Mutating a minibinder against a Streptomyces transferase domain

The target is a 4'-phosphopantetheinyl transferase domain-containing protein from Streptomyces.

Target sequence: MWPEASDISVRPGECHVWTARAVSVVEGLSALLDARERRVYESLTGAPVRAQYLTAHALLRTVLGGALDRDPASLVFAAGPHGKPYLPDSALEFSLSHSGDMVAVALAPDAPVGVDVQQVPEPSAELPLPVLSAGERAVYERVPASERAAAFASYWVRKEAVLKATGEGLRVDPSRLTVSAPGRPARLLGWRGRDEGGPRLPVRLHDVETGEGYRAAVALLGGPHRIVRRSR

Starting binder: MTEKEKYEKLKKLLRRVIEEDLKGDTRFLRYEIARLIYQLLGDEKLAVEFYGLEHADKKIRKKAARKILKEVERHERR

A model of the two together, with the target as the first chain:
């Protein structure tokens, strides 16, 4: 169900997370996009890619518009040094992710936030196992073969959420991060070579429940946050 | 990995897109390609071609991969 803007209030110390399934062509959603986004949308070919793009950007604009009490189509985004979108005129932090037909958005008013969602790969998929740290790889190799795709997706989204929250993007080799094993509460356990003087802000990491076939996680920098699941 | 080894891996991954009928979600393969491009070339010049790598039509994916491969080879020769 598409979130209602009038019901959005995100308080300090909270992180709100929405998920949505990508919709087929739904008249009206493209009206939520700005002109640049509409041009990108119109240039994409292939129904799944178009649905994913439309759903992701329309959801983001809907929840940001509601949280800021602004028209979704009027929001103006800028890009950070590594491409992460932000709002120049607001301190509201947010993150967007999509995989398969799933879209996730996280909002926090007071902390950098990263969210990632990943469709569990097919068992035959070639996985980029070198993204796992040595400790993660040792645990992963003991996972039964039938469960490895889901285990990998859990490692992946946990690591990606952290990197998105920090804004490091592709500059950090993910194998330098160690996160807790799937089935354990989500935590960042280590980060080899993070800054010359030691850790900067603490990283808080949480799983996000998404139903069958997906894994998701959200990360925040700084103090503890209560995770508020919206549109469940 | 050395710079030479990164170029060889990047070209190999791009050739897989061109030559194979890849199954399923290619997000991880695209991630590896994007990471190597960032390390070797910097991050913004090929954004449109990256969208092409996600395309459902294999002909469009292959065309995008060929364009990227040409740019990678040009950079390697610099």
């Amino acid at each position: 169900m598409w979130p209602e803007a009038s019901d959005i209030s995100v308080r300090p110390g909270e992180c709100h997370v929405w998920t949505a399934r990508a919709v087929s062509v739904v008249e009206g959603l493209s009206a939520l996009l700005d002109a640049r986004e509409r041009r990108v949308y119109e240039s994409l070919t292939g129904a799944p890619v178009r649905a994913q793009y439309l759903t992701a950007h329309a959801l983001l604009r809907t929840v940001l518009g509601g949280a800021l009490d602004r028209d979704p189509a009027s929001l103006v985004f800028a890009a950070g040094p590594h491409g992460k979108p932000y709002l120049p005129d607001s301190a509201l932090e947010f993150s967007l992710s999509h995989s398969g037909d799933m879209v996730a958005v996280a909002l926090a008013p007071d902390a950098p936030v990263g969210v990632d969602v990943q469709q569990v790969p097919e068992p035959s998929a070639e996985l980029p196992l070198p993204v796992l740290s040595a400790g993660e790889r040792a645990v992963y190799e003991r996972v039964p073969a039938s469960e490895r795709a889901a285990a990998f997706a859990s490692y992946w989204v946990r690591k990606e959420a952290v990197l998105k929250a920090t804004g490091e993007g592709l500059r950090v080799d993910p194998s330098r991060l160690t996160v807790s094993a799937p089935g354990r509460p989500a935590r960042l356990l280590g980060w080899r070579g993070r800054d010359e003087g030691g850790p900067r802000l603490p990283v808080r990491l949480h799983d996000v429940e998404t139903g069958e076939g997906y894994r998701a996680a959200v990360a925040l920098l700084g103090g503890p946050h209560r995770i508020v699941r919206r549109s469940r | 990995m050395t710079e030479k080894e990164k170029y060889e891996k990047l070209k190999k991954l791009l050739r897989r897109v061109i030559e194979e009928d890849l199954k399923g979600d290619t997000r991880f393969l695209r991630y590896e390609i994007a990471r190597l491009i960032y390390q070797l070339l910097g991050d913004e010049k090929l954004a449109v071609e990256f969208y092409g790598l996600e395309h459902a039509d294999k002909k469009i994916r292959k065309k995008a991969a060929r364009k990227i491969l040409k740019e990678v080879e040009r950079h390697e020769r610099r």

All structures and effects on binding described here are computed predictions, not measurements.

Q: The first candidate changes the binder's R to M at position 27, in helix 2. R27 forms a salt bridge with target D116 and hydrogen bonds to target Q118 and the V117 backbone. How does methionine compare?

A: The mutation is predicted to be neutral, so the starting binder remains the working design. The binder shifts, setting M27 against target Q118, P128, F152 and W156. Binder V48 and Y51 gain contacts while binder F28 loses some. New nonpolar packing may offset the lost polar bonds.

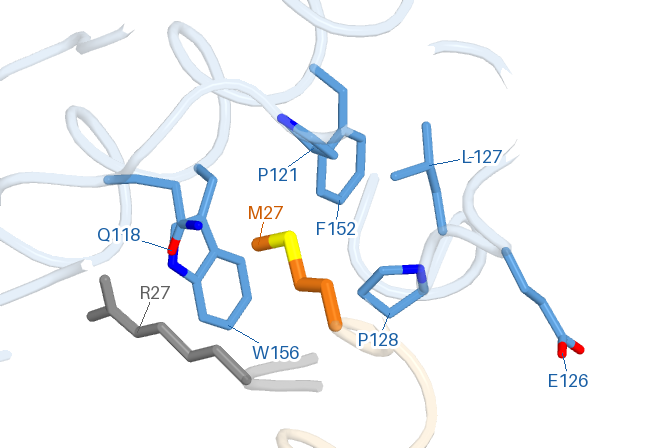
R to M at position 27, with the old side chain gray, the new one orange and target residues, including Q118, P128, F152 and W156, blue. These views use one predicted model apiece and draw its polar contacts as dashes; a bond that most other predictions lack is treated as absent in the text.

Q: Binder F28, also in helix 2, nestles among target Q118, P121, L127, P128, F152 and W156. What follows from F to S at position 28?

A: Predicted affinity decreases sharply, and the candidate cannot be placed reliably on the target. Serine is probably too small and polar for this largely hydrophobic pocket.

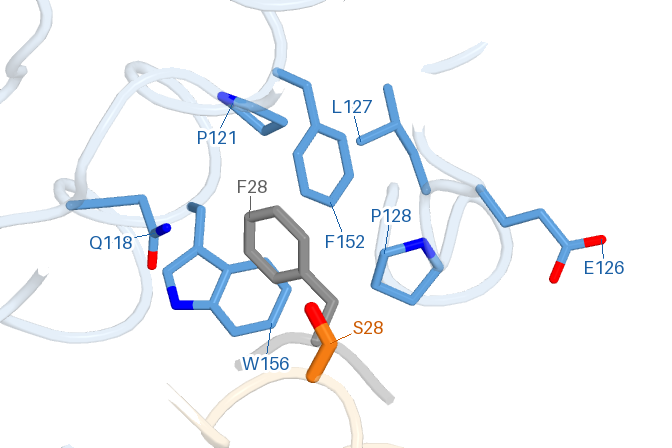
F to S at position 28, among target P121, L127, P128, F152 and W156.

Q: What about F to N at position 28, which offers the same pocket an amide?

A: This candidate is expected to be a much weaker binder, and its placement is also uncertain. Although larger than serine, asparagine presumably cannot replace the ring's broad nonpolar surface.

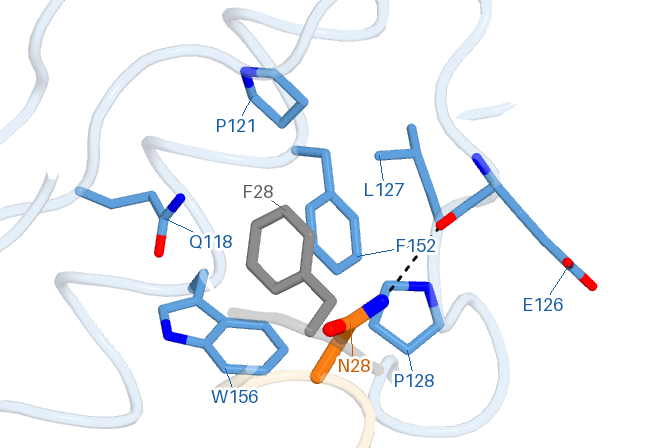
F to N at position 28, with target L127, P128, F152 and W156.

Q: Farther along helix 2, binder R35 rests against target L170 and D173 and hydrogen bonds to the L170 backbone. How does R to Y at position 35 fare?

A: It is predicted to weaken binding. No dependable bound arrangement emerges, but a rigid ring may be unable to reproduce the hydrogen bond made by the flexible arginine.

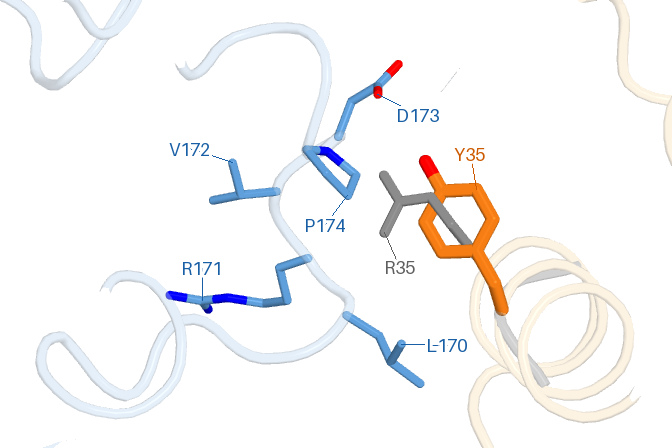
R to Y at position 35, beside target L170 through P174.

Q: Binder D25 lies in the loop before helix 2, just grazing target S99, Q118 and Q119. What does D to S at position 25 do?

A: The mutation is predicted to be deleterious, and it leaves the binder's position in doubt. Such light contacts explain little, though serine may be too short to reach this polar patch.

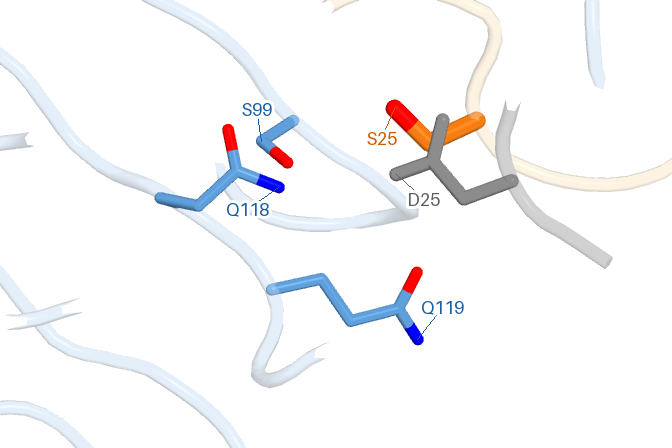
D to S at position 25, near target S99, Q118 and Q119.

Q: Binder E49, in helix 3, has no lasting contact with the target. What comes of shortening it, with E to D at position 49?

A: Predicted affinity increases, and this candidate becomes the working design. D49 does not engage the target either, so its contacts leave the gain unexplained.

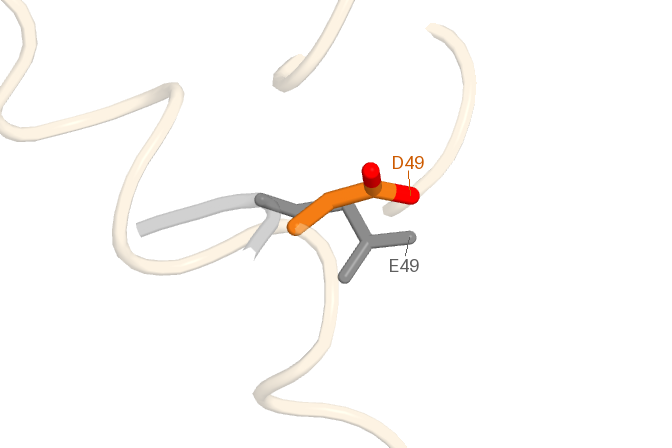
E to D at position 49, with no target residue close enough to draw.

Q: Binder R35 now forms a salt bridge with target D173 alongside its hydrogen bond to the target's L170 backbone. What is the effect of R to F at position 35?

A: It is predicted to diminish binding, so arginine stays. F35 lies against target L170, D173 and P174, and binder Y38 gains a hydrogen bond to target R171. Taken with the tyrosine result, this suggests that aromatic packing does not repay the loss of arginine's polar interactions.

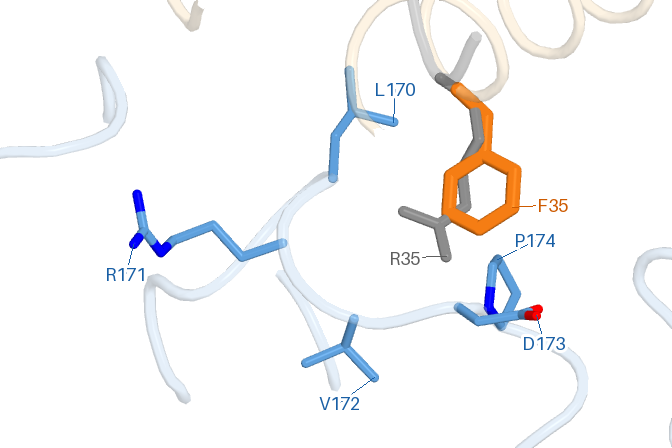
R to F at position 35, with target L170, D173 and P174.

Q: Binder E3, in helix 1, has no regular partner on the target. Does reversing its charge, E to K at position 3, matter?

A: Predicted affinity is essentially unchanged, and the mutation is not kept. K3 also stays out of the interface, which probably explains why either charge serves.

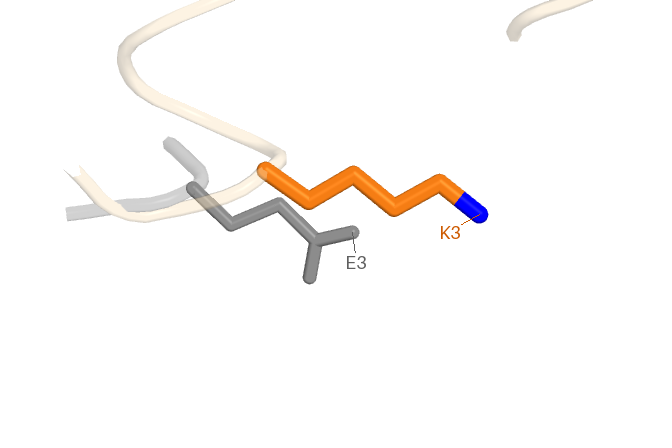
E to K at position 3, with no target residue in drawing range.

Q: Binder F28 still sits in the pocket that includes target L127, P128, F152 and W156. How does a small nonpolar replacement, F to A at position 28, perform?

A: It is predicted to weaken binding greatly, with no trustworthy placement of the binder. Since alanine fares like serine and asparagine, the likely common problem is loss of the bulk that fills the pocket.

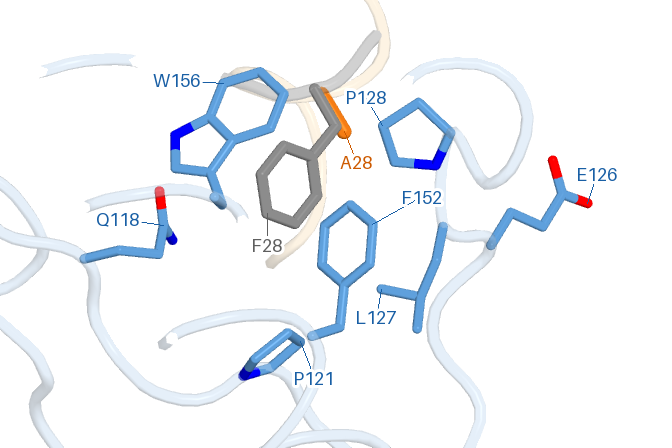
F to A at position 28, among target P121, L127, P128, F152 and W156.

Q: In the working design, binder D25 hydrogen bonds to target S99 and Q118. What happens with D to G at position 25?

A: The candidate is expected to be a far weaker binder, and how it would sit is unclear. Glycine removes the side chain that made those bonds, and may also loosen the loop leading to binder R27 and F28.

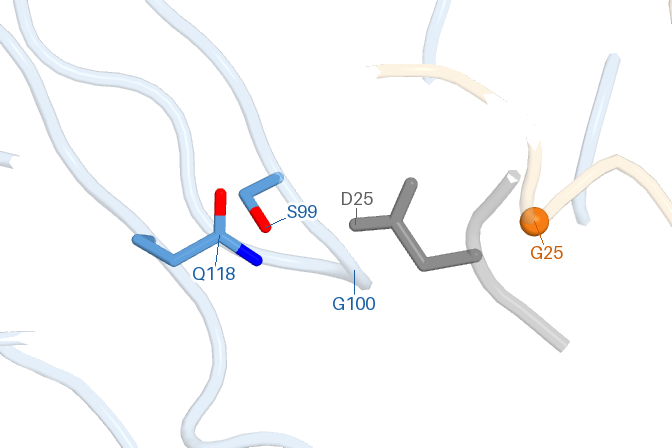
D to G at position 25, near target S99, G100 and Q118.

Q: Binder I60, in helix 4, makes no persistent contact with the target. What results from I to N at position 60?

A: The mutation is predicted to boost binding greatly and joins the working design. N60 has no consistent partner in this model, but contacts change elsewhere. Binder R27 adds a salt bridge to target E160, and binder E44 hydrogen bonds to target H82. Meanwhile, binder R35 loses its salt bridge to target D173, and binder Y38 leaves target L170. The benefit may come indirectly, from a subtle change in how the helices settle.

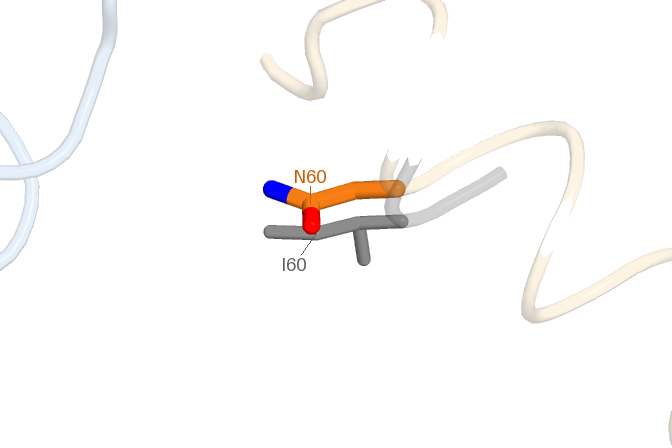
I to N at position 60, with no target residue near enough to show.

Q: With N60 in place, binder D49 remains outside the interface. What if it is reverted, D to E at position 49?

A: The reversion is predicted to be neutral, and the working design keeps D49. The restored glutamate finds no stable partner. Aspartate's earlier advantage may therefore depend on the surrounding sequence, or partly reflect variation in the predictions.

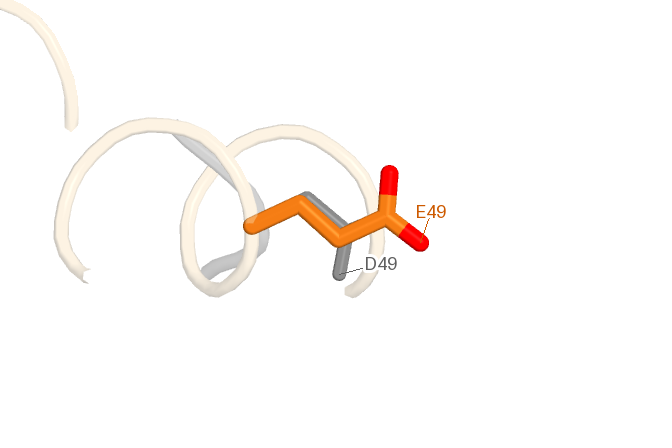
D to E at position 49, with no target residue close enough to appear.

Q: Binder E32, in helix 2, leans on target P128. How does E to D at position 32 compare?

A: Predicted affinity holds about level, and E32 stays. The shorter D32 only brushes target P128, suggesting that this contact contributes little.

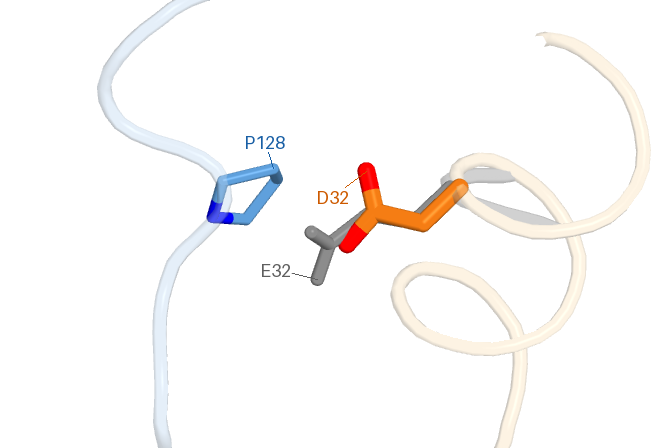
E to D at position 32, beside target P128.

Q: Binder A47, in helix 3, makes glancing contact with target L170. What does a long, charged side chain bring, with A to K at position 47?

A: It is predicted to be strongly deleterious. The binder moves, and K47 finds no lasting partner. Binder Y38 regains target L170, but binder R27, Y31 and E32 lose target E160, P174 and P128, respectively. Lysine's length or charge may be incompatible with the previous fit.

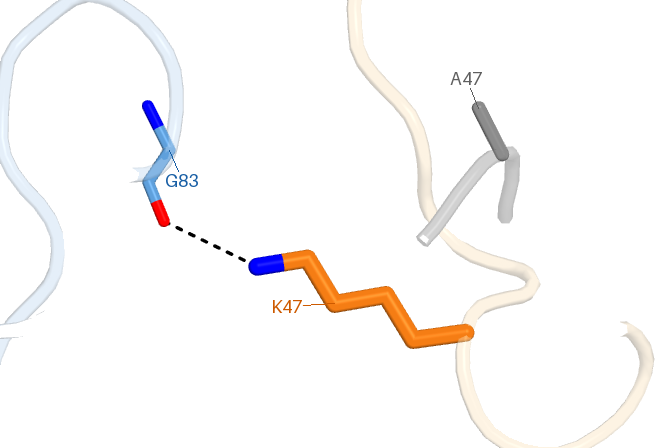
A to K at position 47, near target G83.

Q: Binder L53, in the loop after helix 3, does not consistently touch the target. What is expected from L to E at position 53?

A: This mutation is predicted to strengthen binding and is carried into the working design. E53 fits against target Y53, H57 and H98, hydrogen bonding to the histidines. Binder R35 recovers its salt bridge with target D173, while binder E54 and D57 meet target V40 and L44, respectively. A carboxylate accepts hydrogen bonds that leucine's side chain cannot, and so probably anchors this loop.

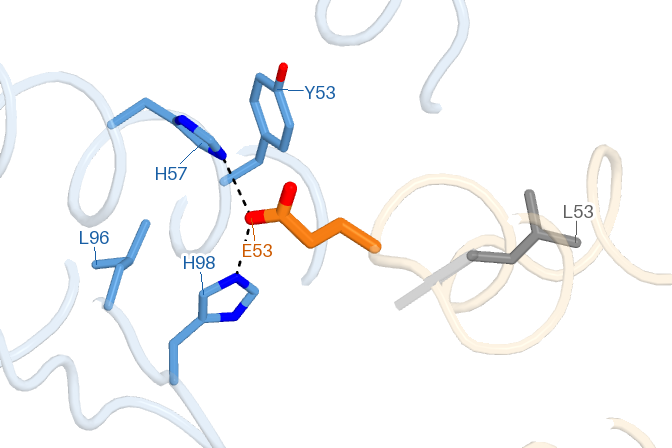
L to E at position 53, with target Y53, H57, L96 and H98.

Q: Binder E44, in helix 3, lies against target H82 and hydrogen bonds to it. What does E to D at position 44 change?

A: The candidate is expected to bind about as well, so E44 is retained. D44 keeps the hydrogen bond without the packing, and binder R35 gains packing against target L170. Either acid seems able to serve this histidine.

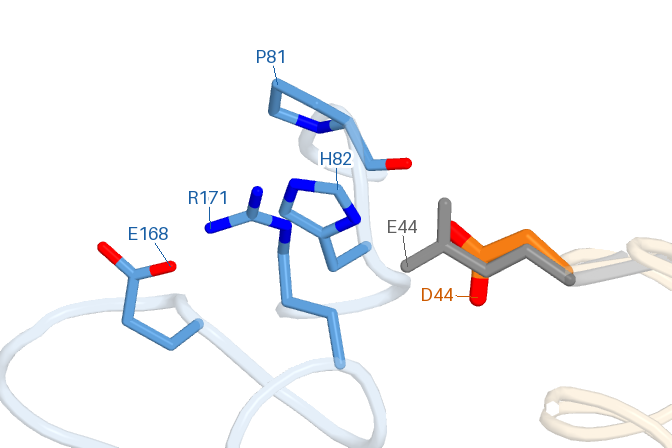
E to D at position 44, near target P81, H82, E168 and R171.

Q: Binder D25 continues to hydrogen bond to target S99 and Q118. How does D to Q at position 25 fare?

A: It is predicted to be neutral, and the working design keeps D25. Q25 hydrogen bonds to target Q118 and the Q119 backbone while resting against Q119. Together with serine and glycine, this suggests that hydrogen bonding with sufficient reach matters more here than negative charge.

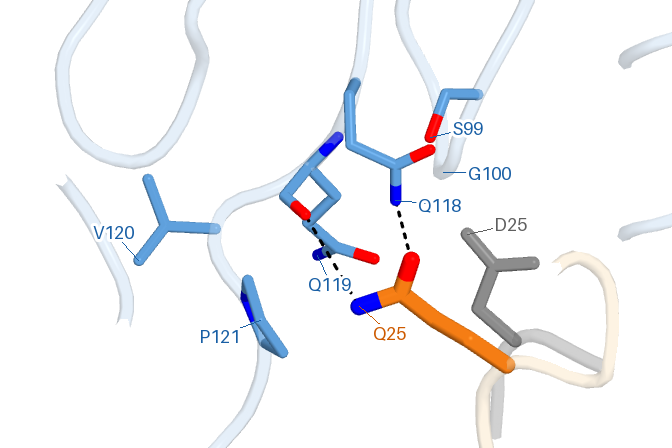
D to Q at position 25, with target S99, Q118 and Q119.

The best design overall carries E to D at position 49, L to E at position 53 and I to N at position 60. It is expected to be a much stronger binder than the starting design, and its interface is modelled with confidence.

Final binder: MTEKEKYEKLKKLLRRVIEEDLKGDTRFLRYEIARLIYQLLGDEKLAVDFYGEEHADKKNRKKAARKILKEVERHERR

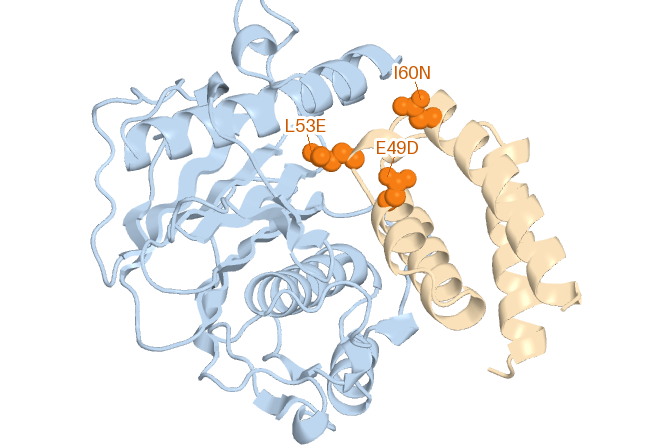
The final complex, with the target pale blue, the binder pale orange and side chains that differ from the start as orange spheres.

Against this target, the predictions favor an interface built around binder helix 2. Position 28 needs a large hydrophobic side chain, here phenylalanine, in the pocket around target L127, P128, F152 and W156. Binder Y31 extends that packing to target V131, L170 and P174, although no candidate tests it. Arginine is preferred at position 35, facing target D173 and the L170 backbone. At position 27, arginine pairs with target D116 and E160, though methionine is predicted to do about as well in the starting binder.

Around this core, the predictions favor polar binder residues: aspartate or glutamine at 25 for target Q118, either acid at 44 for target H82, and glutamate at 53 for target H57 and H98. Asparagine is strongly preferred to isoleucine at 60. It hydrogen bonds to target S43 in the final model, but its predicted benefit appears before that bond does.

Binder positions 3 and 32 tolerate the mutations tried, and the preference for aspartate at 49 is uncertain. The predictions argue against small or polar residues at 28, aromatic rings at 35, serine or glycine at 25, and lysine in place of the compact alanine at 47.